Mutating an antibody Fv against ribosomal protein S8

The target is ribosomal protein S8 from Candidatus Nanohaloarchaea: MTNDTTASALNAIDNALKAGKQEAHLSPTSTTVRDTLLKLQEHTYIKVFEEVEDGRGDQFRVHLEDASINRIKPVKPNFFVGSDEYQKWEKRHLPARGFGDLIVTTPQGIMTHEEAREQNLGGRLLGYVY

The starting Fv is: VH: QVQLQQSGPELVRPGASVKMSCKASGYTFTRHFMHWVKQRPGQALEWIGMIQPYYGYTTLNQKFRGKATLNVDKSSNTAYMQLSSLTSEDSAVYYCARRDFDQLYWGQGTTLTVSS VL: DIQMTQSPASLSASVGETVTITCRASENNIRRLTWYQQKQGKSPQLLVYNAKSLAEGVPSRFSGSGSGTQFSLKINSLQPEDFGGYFCQHRFPPSTTFGGGTKLEVK

Structure prediction before any mutation:
């Protein structure tokens, strides 16, 4: 899998955070990456991001200066998780109950595992953040 | 200095709709979620929802689905909220607020009175 | 859903007294709690963020404390301008939950 844009984006954010950079540059753009970034902003893991036109597929610029992220990673393969199975994946990837989020793609869009559980939706696990 | 200037008081009849505005200045409007909050007299604050202005991405409190609609005009740095099918229960002060992580920057509020 | 229970709902005190207001969450693991002051007819003003950090310009007689499920706002040596409303806010993304509020009145 040499072209998983979402996994690359999550890794790029994590790498930029580990390097102490003020921004992560994510290229190319995709709607899945955009919706993941919106979810991260909605859940206040990141403060802001912007879409920057560069004439070649554009990029996202993610501001990290005030980010509230200890770890962000993709999960490969993208396991399907039933609506009643989120607890085992929480325990596997997140440091504590109610701390951090699994990022899941569902038929209703990108969600956290708690949002998906509330809606009784299963989905494919994209990654996790805390 | 962040400023949120809300539209003036509204007096409307039951069953009508109202649209109120929140004009932002002192920051990059399109980068930050705008929140809307309801406060009935003598009651606690109640979160209505939020919108990301660049994309129009909206998340609403389930209680307000079908009641509130959130929009923006990026060119005028203005957020809008429309409330429909008004009843006396909708009489309240409505605030817009910009989130900056763990804090909100509040507008001055718009008073809505729904009376027959 | 996380419920925030704020107490007391009403509190009478005199200038010079020390008072404490509490917010309790229905679930453990609250990390970011914010306190606001709201004067009658005015929008809320930030007092404390991240449970313990004073906002710019807030007098040192205000202090926040707590962790887990219980958080407190303490006001030492009340001044006349401290009377009014107070409430907590918890960031439970995507939504925001507010405490029921406390009216601090002069005795």
């Amino acid at each position: 899998m040499t072209n998983d844009t979402t996994a690359s984006a999550l890794n790029a954010i994590d790498n930029a955070l580990k390097a102490g950079k003020q921004e992560a540059h994510l290229s190319p753009t995709s709607t899945t990456v955009r919706d993941t970034l919106l979810k991260l902003q909605e859940h206040t893991y990141i403060k802001v991001f912007e879409e920057v036109e560069d004439g070649r597929g554009d990029q996202f610029r993610v501001h990290l200066e005030d980010a509230s992220i200890n770890r962000i990673k993709p999960v490969k393969p993208n396991f399907f998780v039933g609506s009643d199975e989120y607890q085992k994946w929480e325990k596997r990837h997140l440091p504590a109950r109610g701390f951090g989020d699994l990022i899941v793609t569902t038929p209703q869009g990108i969600m956290t595992h708690e949002e998906a559980r509330e809606q009784n939706l299963g989905g494919r696990l994209l990654g996790y953040v805390y | 200095q962040v400023q949120l200037q809300q539209s003036g008081p509204e007096l409307v009849r039951p069953g009508a709709s109202v649209k109120m505005s929140c004009k932002a200045s002192g920051y990059t409007f399109t980068r930050h979620f705008m929140h809307w909050v309801k406060q009935r007299p003598g009651q606690a604050l109640e979160w209505i929802g939020m919108i990301q202005p660049y994309y129009g991405y909206t998340t609403l409190n389930q209680k307000f689905r079908g009641k509130a609609t959130l929009n923006v005009d990026k060119s005028s740095n203005t957020a809008y909220m429309q409330l429909s099918s008004l009843t006396s229960e909708d009489s309240a002060v409505y605030y817009c607020a910009r989130r900056d992580f763990d804090q909100l920057y509040w507008g001055q509020g718009t008073t809505l009175t729904v009376s027959s | 859903d996380i419920q925030m229970t704020q107490s007391p709902a009403s509190l009478s005190a005199s200038v010079g007294e020390t008072v404490t207001i509490t917010c309790r969450a229905s679930e453990n693991n609250i990390r970011r709690l914010t306190w606001y002051q709201q004067k009658q007819g005015k929008s809320p003003q930030l007092l404390v963020y991240n449970a313990k950090s004073l906002a710019e310009g807030v007098p040192s007689r205000f202090s926040g404390s707590g962790s887990g499920t219980q958080f407190s706002l303490k006001i030492n040596s009340l001044q006349p301008e401290d009377f009014g409303g107070y409430f907590c806010q918890h960031r439970f993304p995507p939504s925001t939950t507010f405490g029921g509020g406390t009216k601090l009145e002069v005795k």

The site centres on a target helix bearing R34, L38, K39, Q41, E42 and H43, the loop from T44 to V48, and a strand running through F49, E50 and E51. VH makes most of the starting contacts, while VL meets the E42 to T44 stretch and G98. All structures and binding effects described here come from computational prediction, not from experiment.

Numbering is sequential along each chain. Antibody residues are marked VH or VL, and unmarked residues are the target's. Each mutant is built on and compared with the template, the best design so far.

1. VH Q52W/Y57K/T59L alters three CDR-H2 residues: the glutamine lies against L38, the tyrosine covers L38 and hydrogen-bonds to K39 and E42, and the threonine bonds to E42. The mutant ranks far lower. It cannot be placed reliably on the target, so its contacts are unknown, although losing two partners of E42 may contribute.

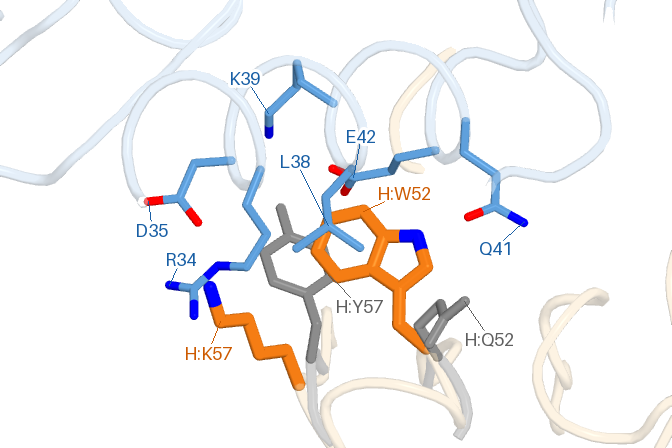
VH Y57K and Q52W, overlaid on the template's pose near L38, K39 and E42, with old side chains gray, new ones orange and target residues blue. Each close-up shows one of several predicted models, with close polar atoms joined by dashes; the discussion ignores those that don't recur across predictions.

2. VH H32Y/R99Q is combined with VL S53K/P93G. The histidine rests on V48, the arginine grazes T44, the serine makes no lasting contact and the proline lies against H43. The set is predicted to be helpful and becomes the template. VH Y32 spans K47 and V48, and VH Q99 bonds to the Q41 backbone. VL K53 stays clear of the target and VL G93 only skims it, so the VH pair plausibly explains the gain, though neither mutation is isolated.

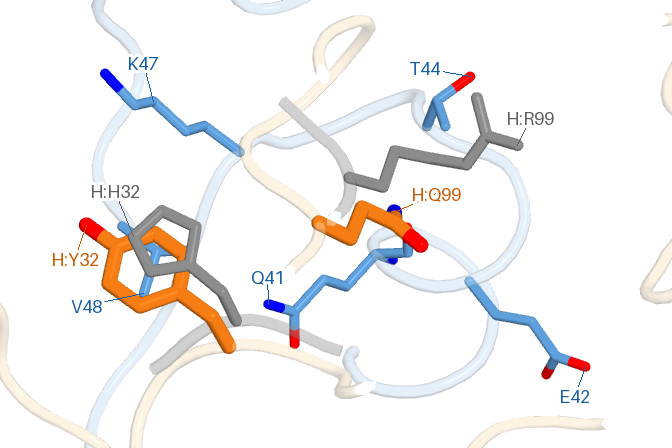
VH H32Y and R99Q with Q41, T44, K47 and V48.

3. VH Y32M/Y55T/Y57W replaces three tyrosines. The first spans K47 and V48, the second lies across R34, L38 and F49 and bonds to E51, and the third bonds to K39 and E42. This is predicted to be very harmful. VH M32 keeps only K47, VH T55 hardly reaches the helix, and VH W57 meets D35 and L38 without hydrogen bonds. Thinner coverage of the helix and strand is a likely cause.

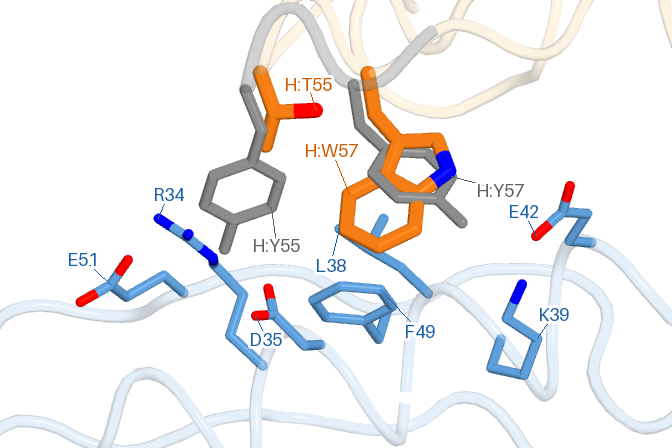
VH Y57W and Y55T among R34, D35, L38, K39, E42 and F49.

4. In VH F33V/Y57F/F101L, the first ring covers Q41 and E42, the tyrosine bonds to K39 and E42, and the last ring touches T44, I46, K47, D66 and S68. The mutant ranks lower. VH L101 keeps most of these neighbours, but VH V33 loses E42 and VH F57 has no hydroxyl to bond with, which suggests a looser hold on the helix.

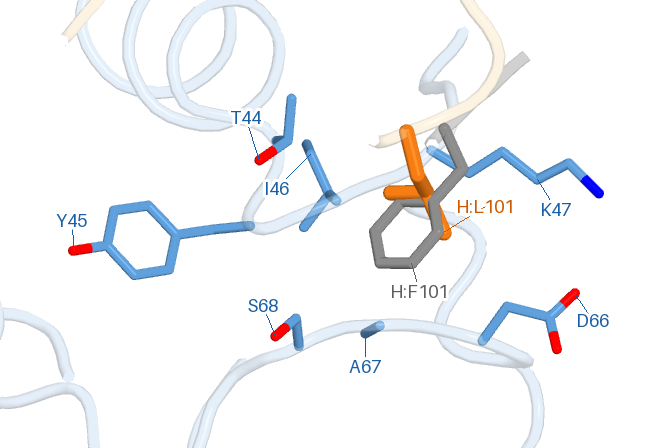
VH F101L beside T44, I46, K47, D66 and S68.

5. VH Y32S/D100G with VL N29R/P94S removes the ring on K47 and V48, a salt bridge to K47, a glancing contact with G98 and a proline against E42 and E115. The predicted harm is large. The pose shifts, and although VL R29 bonds to the G98 backbone, VH R31 loses Q41, V48 and E50. Giving up both contacts with K47 may have freed the Fv to slide.

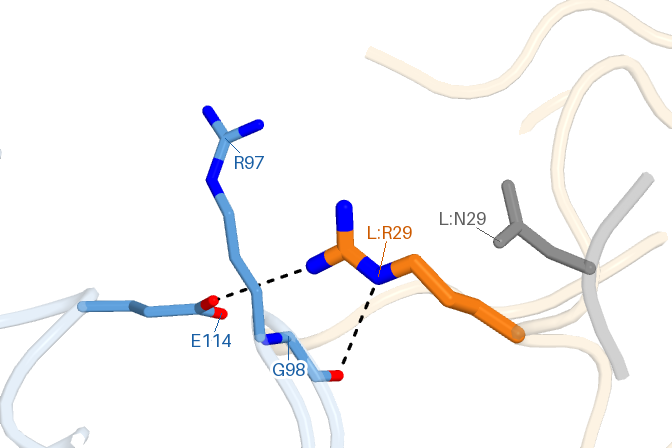
VL N29R near R97, G98 and E114, with the template overlaid on the new pose.

6. VH Y54D/Y55F/F101L changes a tyrosine that just brushes E51, the tyrosine across R34, L38 and F49, and the ring on the T44 loop. Together they are predicted to be harmless, and the template stands. VH D54 makes no lasting contact, and VH L101 retains I46, K47 and D66. VH F55 keeps its packing without the E51 bond, suggesting that the ring matters more than the hydroxyl.

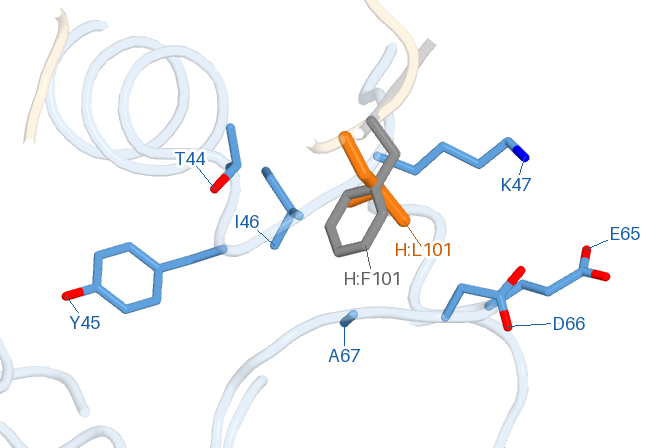
VH F101L with T44, I46, K47 and D66.

7. VH Y57R accompanies VL R91M/P94G. The tyrosine contacts L38, K39 and E42, the arginine grazes E42 and T44, and the proline rests on E42 and E115. The combination ranks lower. VL M91 loses contact, while VL G94 forms a backbone-to-backbone bond with E42. VH R57 pairs with D35 but brings its positive charge close to K39, and VH Q99 loses its Q41 bond; either could outweigh the gains.

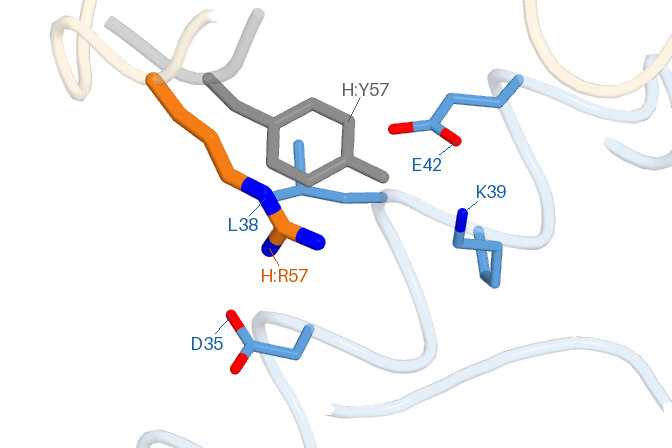
VH Y57R among D35, L38, K39 and E42.

8. VH Y32F/F33W/Q52L with VL I30T alters the rings on K47 and V48 and on Q41 and E42, the glutamine on L38, and an isoleucine with no lasting contact. The mutant ranks much lower. Both new rings keep their partners, but VH L52 nearly loses L38, and VH Y57 and VL P94 lose their E42 contacts. The bulkier tryptophan may disturb its neighbours around E42.

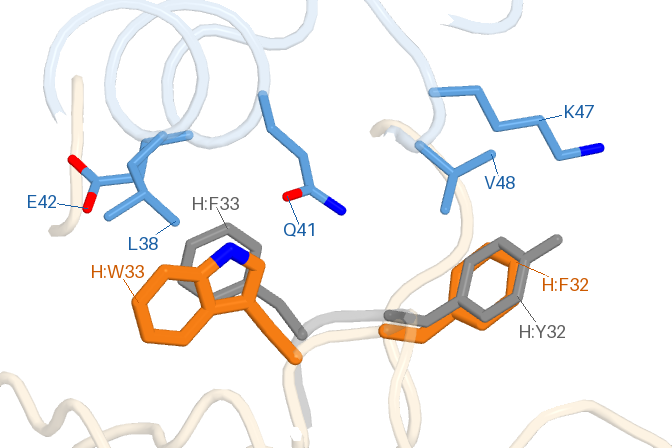
VH F33W and Y32F with L38, Q41, E42, K47 and V48.

9. VH R31K/Y32F/F101A replaces an arginine that lies on V48 and forms a salt bridge with E50, the adjacent tyrosine, and the ring on the T44 loop. It ranks level with the template, which is retained. VH K31 preserves the salt bridge and VH F32 preserves the packing on K47 and V48. VH A101 scarcely touches the loop, so a large side chain there appears dispensable.

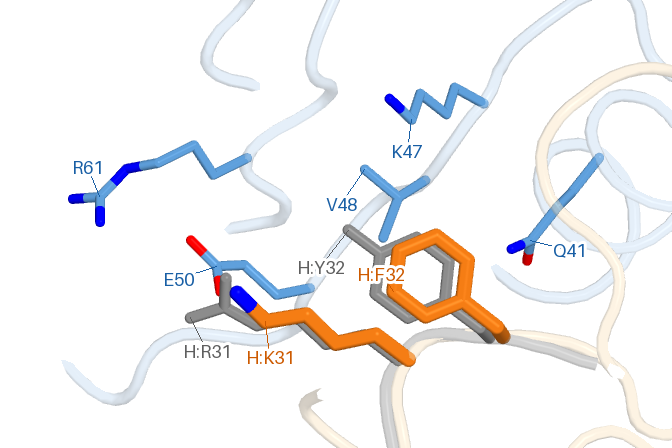
VH R31K and Y32F with Q41, K47, V48, E50 and R61.

10. VH F33R/Y54F with VL I30L changes the ring on Q41 and E42, the tyrosine brushing E51 and the non-contacting isoleucine. The set is predicted to be strongly harmful, and no dependable pose emerges. Since the other two mutations are conservative and peripheral, suspicion falls on the arginine, which puts a charge where a flat ring lay.

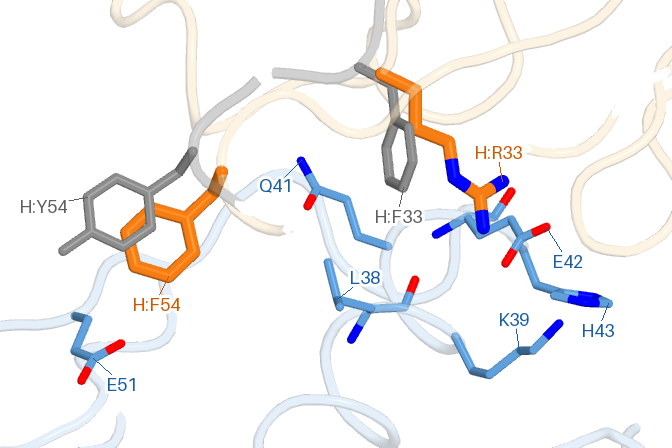
VH F33R and Y54F, overlaid on the template's pose near Q41, E42 and E51.

11. VH F33G/D100S with VL P94I removes the same ring, the salt bridge to K47, and the proline against E42 and E115. This mutant ranks far lower. Its placement is too uncertain to read contacts from, but it may suffer from losing anchors on the helix and loop at once.

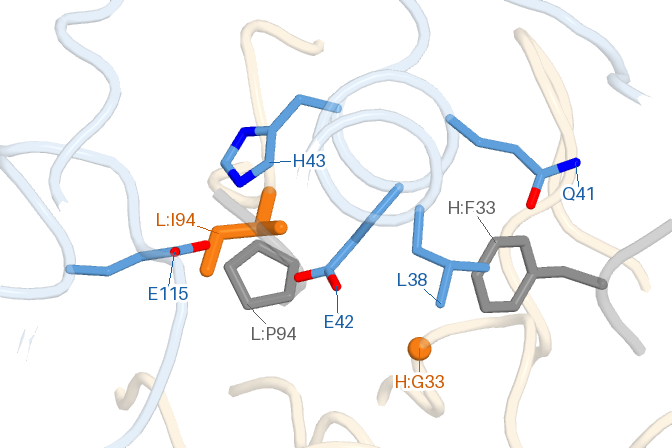
VL P94I and VH F33G near Q41, E42, H43 and E115.

12. VH Y55E joins VL I30T/G93Y, replacing the ring across R34, L38 and F49, the non-contacting isoleucine, and a glycine that skims H43 and E115. The predicted effect is very harmful. VH E55 forms a salt bridge with R34, and VL Y93 packs on E42 and H43 and bonds to E115. These gains apparently fail to offset losing F49 and E51 from VH 55, and L38 from VH Y57.

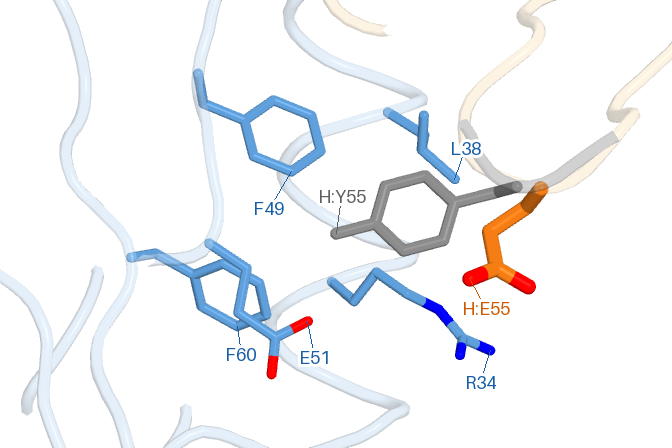
VH Y55E with R34, L38, F49 and E51.

13. VH R31S/Y55T/D102V with VL G93A alters the partner of E50, the ring across R34, L38 and F49, an aspartate grazing T44, and the glycine near H43. The result ranks much lower. VL A93 meets E42 and H43, but VH V102 makes no lasting contact, VH S31 keeps only its backbone bond to Q41, and VH T55 merely brushes L38. Losing contact with the strand at two points probably contributes.

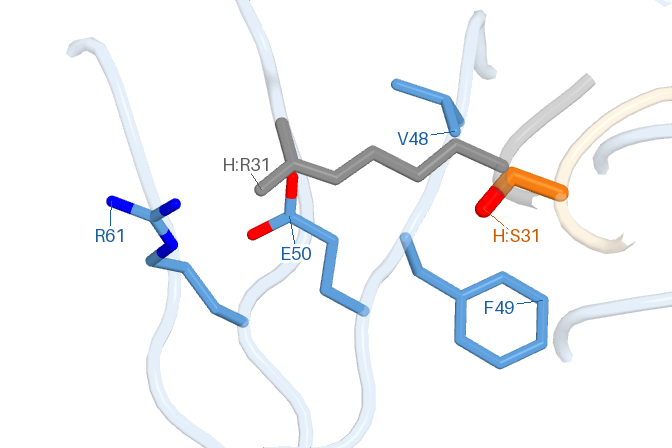
VH R31S beside V48, F49, E50 and R61.

14. VH F33A/Y57L/F101S removes two rings from the helix around E42 and one from the T44 loop. Again the predicted harm is large. VH A33 and VH L57 lose the target, VH S101 only grazes T44, and the salt bridge from VH D100 to K47 disappears. As alanine was tolerated at VH 101, the helix contacts are the likelier cause.

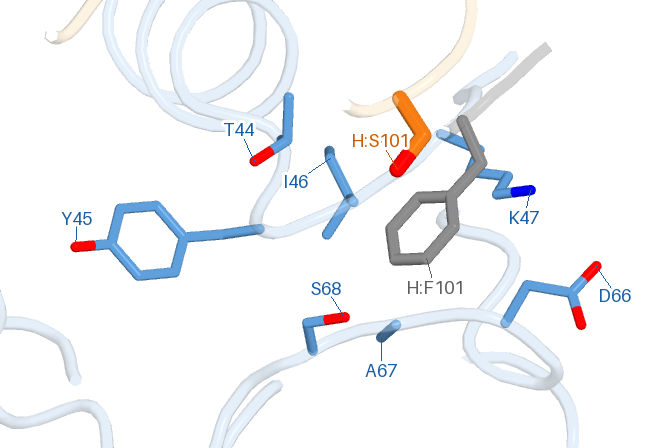
VH F101S with T44, I46, K47, D66 and S68.

15. VH Y57E/T59V/F101Y with VL R32Y changes the tyrosine bonded to K39 and E42, a threonine now just brushing E42, the ring on the loop, and an arginine bonded to T44 and S68. The mutant ranks far lower and has no reliable pose. A glutamate near E42 and the loss of the arginine's hydrogen bonds are both possible causes.

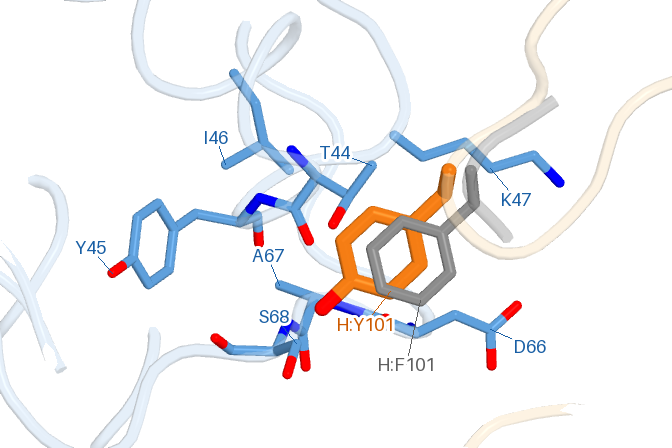
VH F101Y, overlaid on the template's pose near T44, K47, D66 and S68.

16. VH R31Y/Y32P/Y57R replaces the partner of E50, the ring on K47 and V48, and the tyrosine on the helix. It is predicted to be harmful. VH Y31 packs along V48, F49 and E50 and bonds to the E51 backbone, while VH R57 pairs with D35 and E42 but approaches the positive R34. VH P32 hardly touches the target and VH Q99 loses its Q41 bond, losses that may cancel the new contacts.

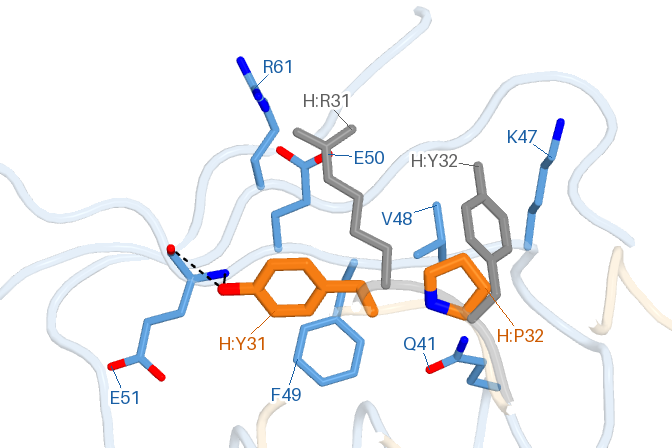
VH R31Y and Y32P with Q41, K47, V48, F49, E50 and E51.

17. VH F101L is combined with VL R91M/P94G, changing the ring on the T44 loop, the arginine grazing E42 and T44, and the proline on E42 and E115. The mutant ranks higher and becomes the template. VH L101 rests on T44 and K47, VL M91 grazes T44, and the backbone of VL G94 bonds to E42 and E115. VH Q99 gains the E42 backbone and VL R31 reaches H43 and Y45, although VH Y57 loses its E42 bond. Glycine offers a backbone NH that proline lacks, which may help, though no mutation is isolated. The same VL pair appears in mutant 7, pointing to VH Y57R as the likely liability there.

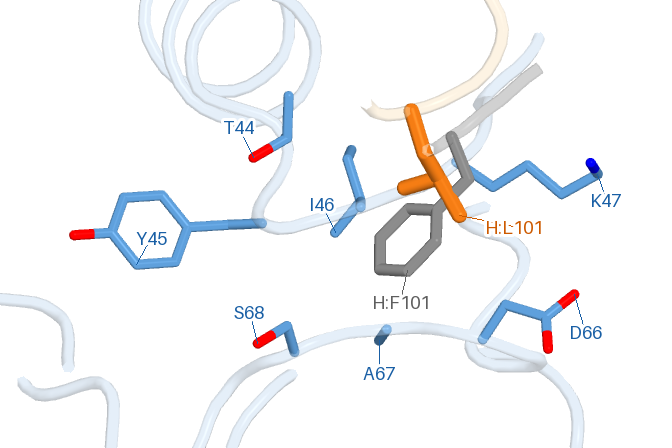
VH F101L beside T44, Y45, K47 and D66.

The best design overall carries VH H32Y/R99Q/F101L and VL S53K/R91M/P93G/P94G. It ranks higher than the starting Fv and has a confidently predicted interface: VH: QVQLQQSGPELVRPGASVKMSCKASGYTFTRYFMHWVKQRPGQALEWIGMIQPYYGYTTLNQKFRGKATLNVDKSSNTAYMQLSSLTSEDSAVYYCARQDLDQLYWGQGTTLTVSS VL: DIQMTQSPASLSASVGETVTITCRASENNIRRLTWYQQKQGKSPQLLVYNAKKLAEGVPSRFSGSGSGTQFSLKINSLQPEDFGGYFCQHMFGGSTTFGGGTKLEVK

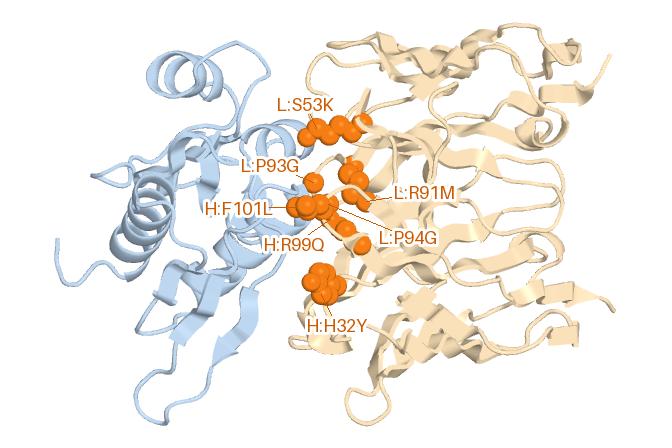
The final complex, with the target pale blue, the Fv pale orange and side chains that differ from the start as orange spheres.

The predictions favor a binder that covers the target helix with aromatic rings: phenylalanine at VH 33 over Q41 and E42, tyrosine or phenylalanine at VH 55 across R34, L38 and F49, and tyrosine at VH 57 on L38, with glutamine kept at VH 52. Along the loop and strand, they favor a positive residue at VH 31 for E50, a ring at VH 32 on V48, and aspartate at VH 100 for K47. The best design adds hydrogen bonds from VH Q99 to the backbone of Q41 and E42, and from the VL G94 backbone to E42 and E115, while VL R31 and VL R32 hold the T44 loop. VH 54 and VH 101 are more forgiving, with leucine sufficient at the latter.

Because mutations came in groups, individual effects remain inferences. Still, every mutant that replaces VH F33, VH Y57 or VH D100, or removes the ring at VH 55, ranks lower. The predictions particularly disfavor trading the rings on the helix for small or charged side chains, even where a new salt bridge forms.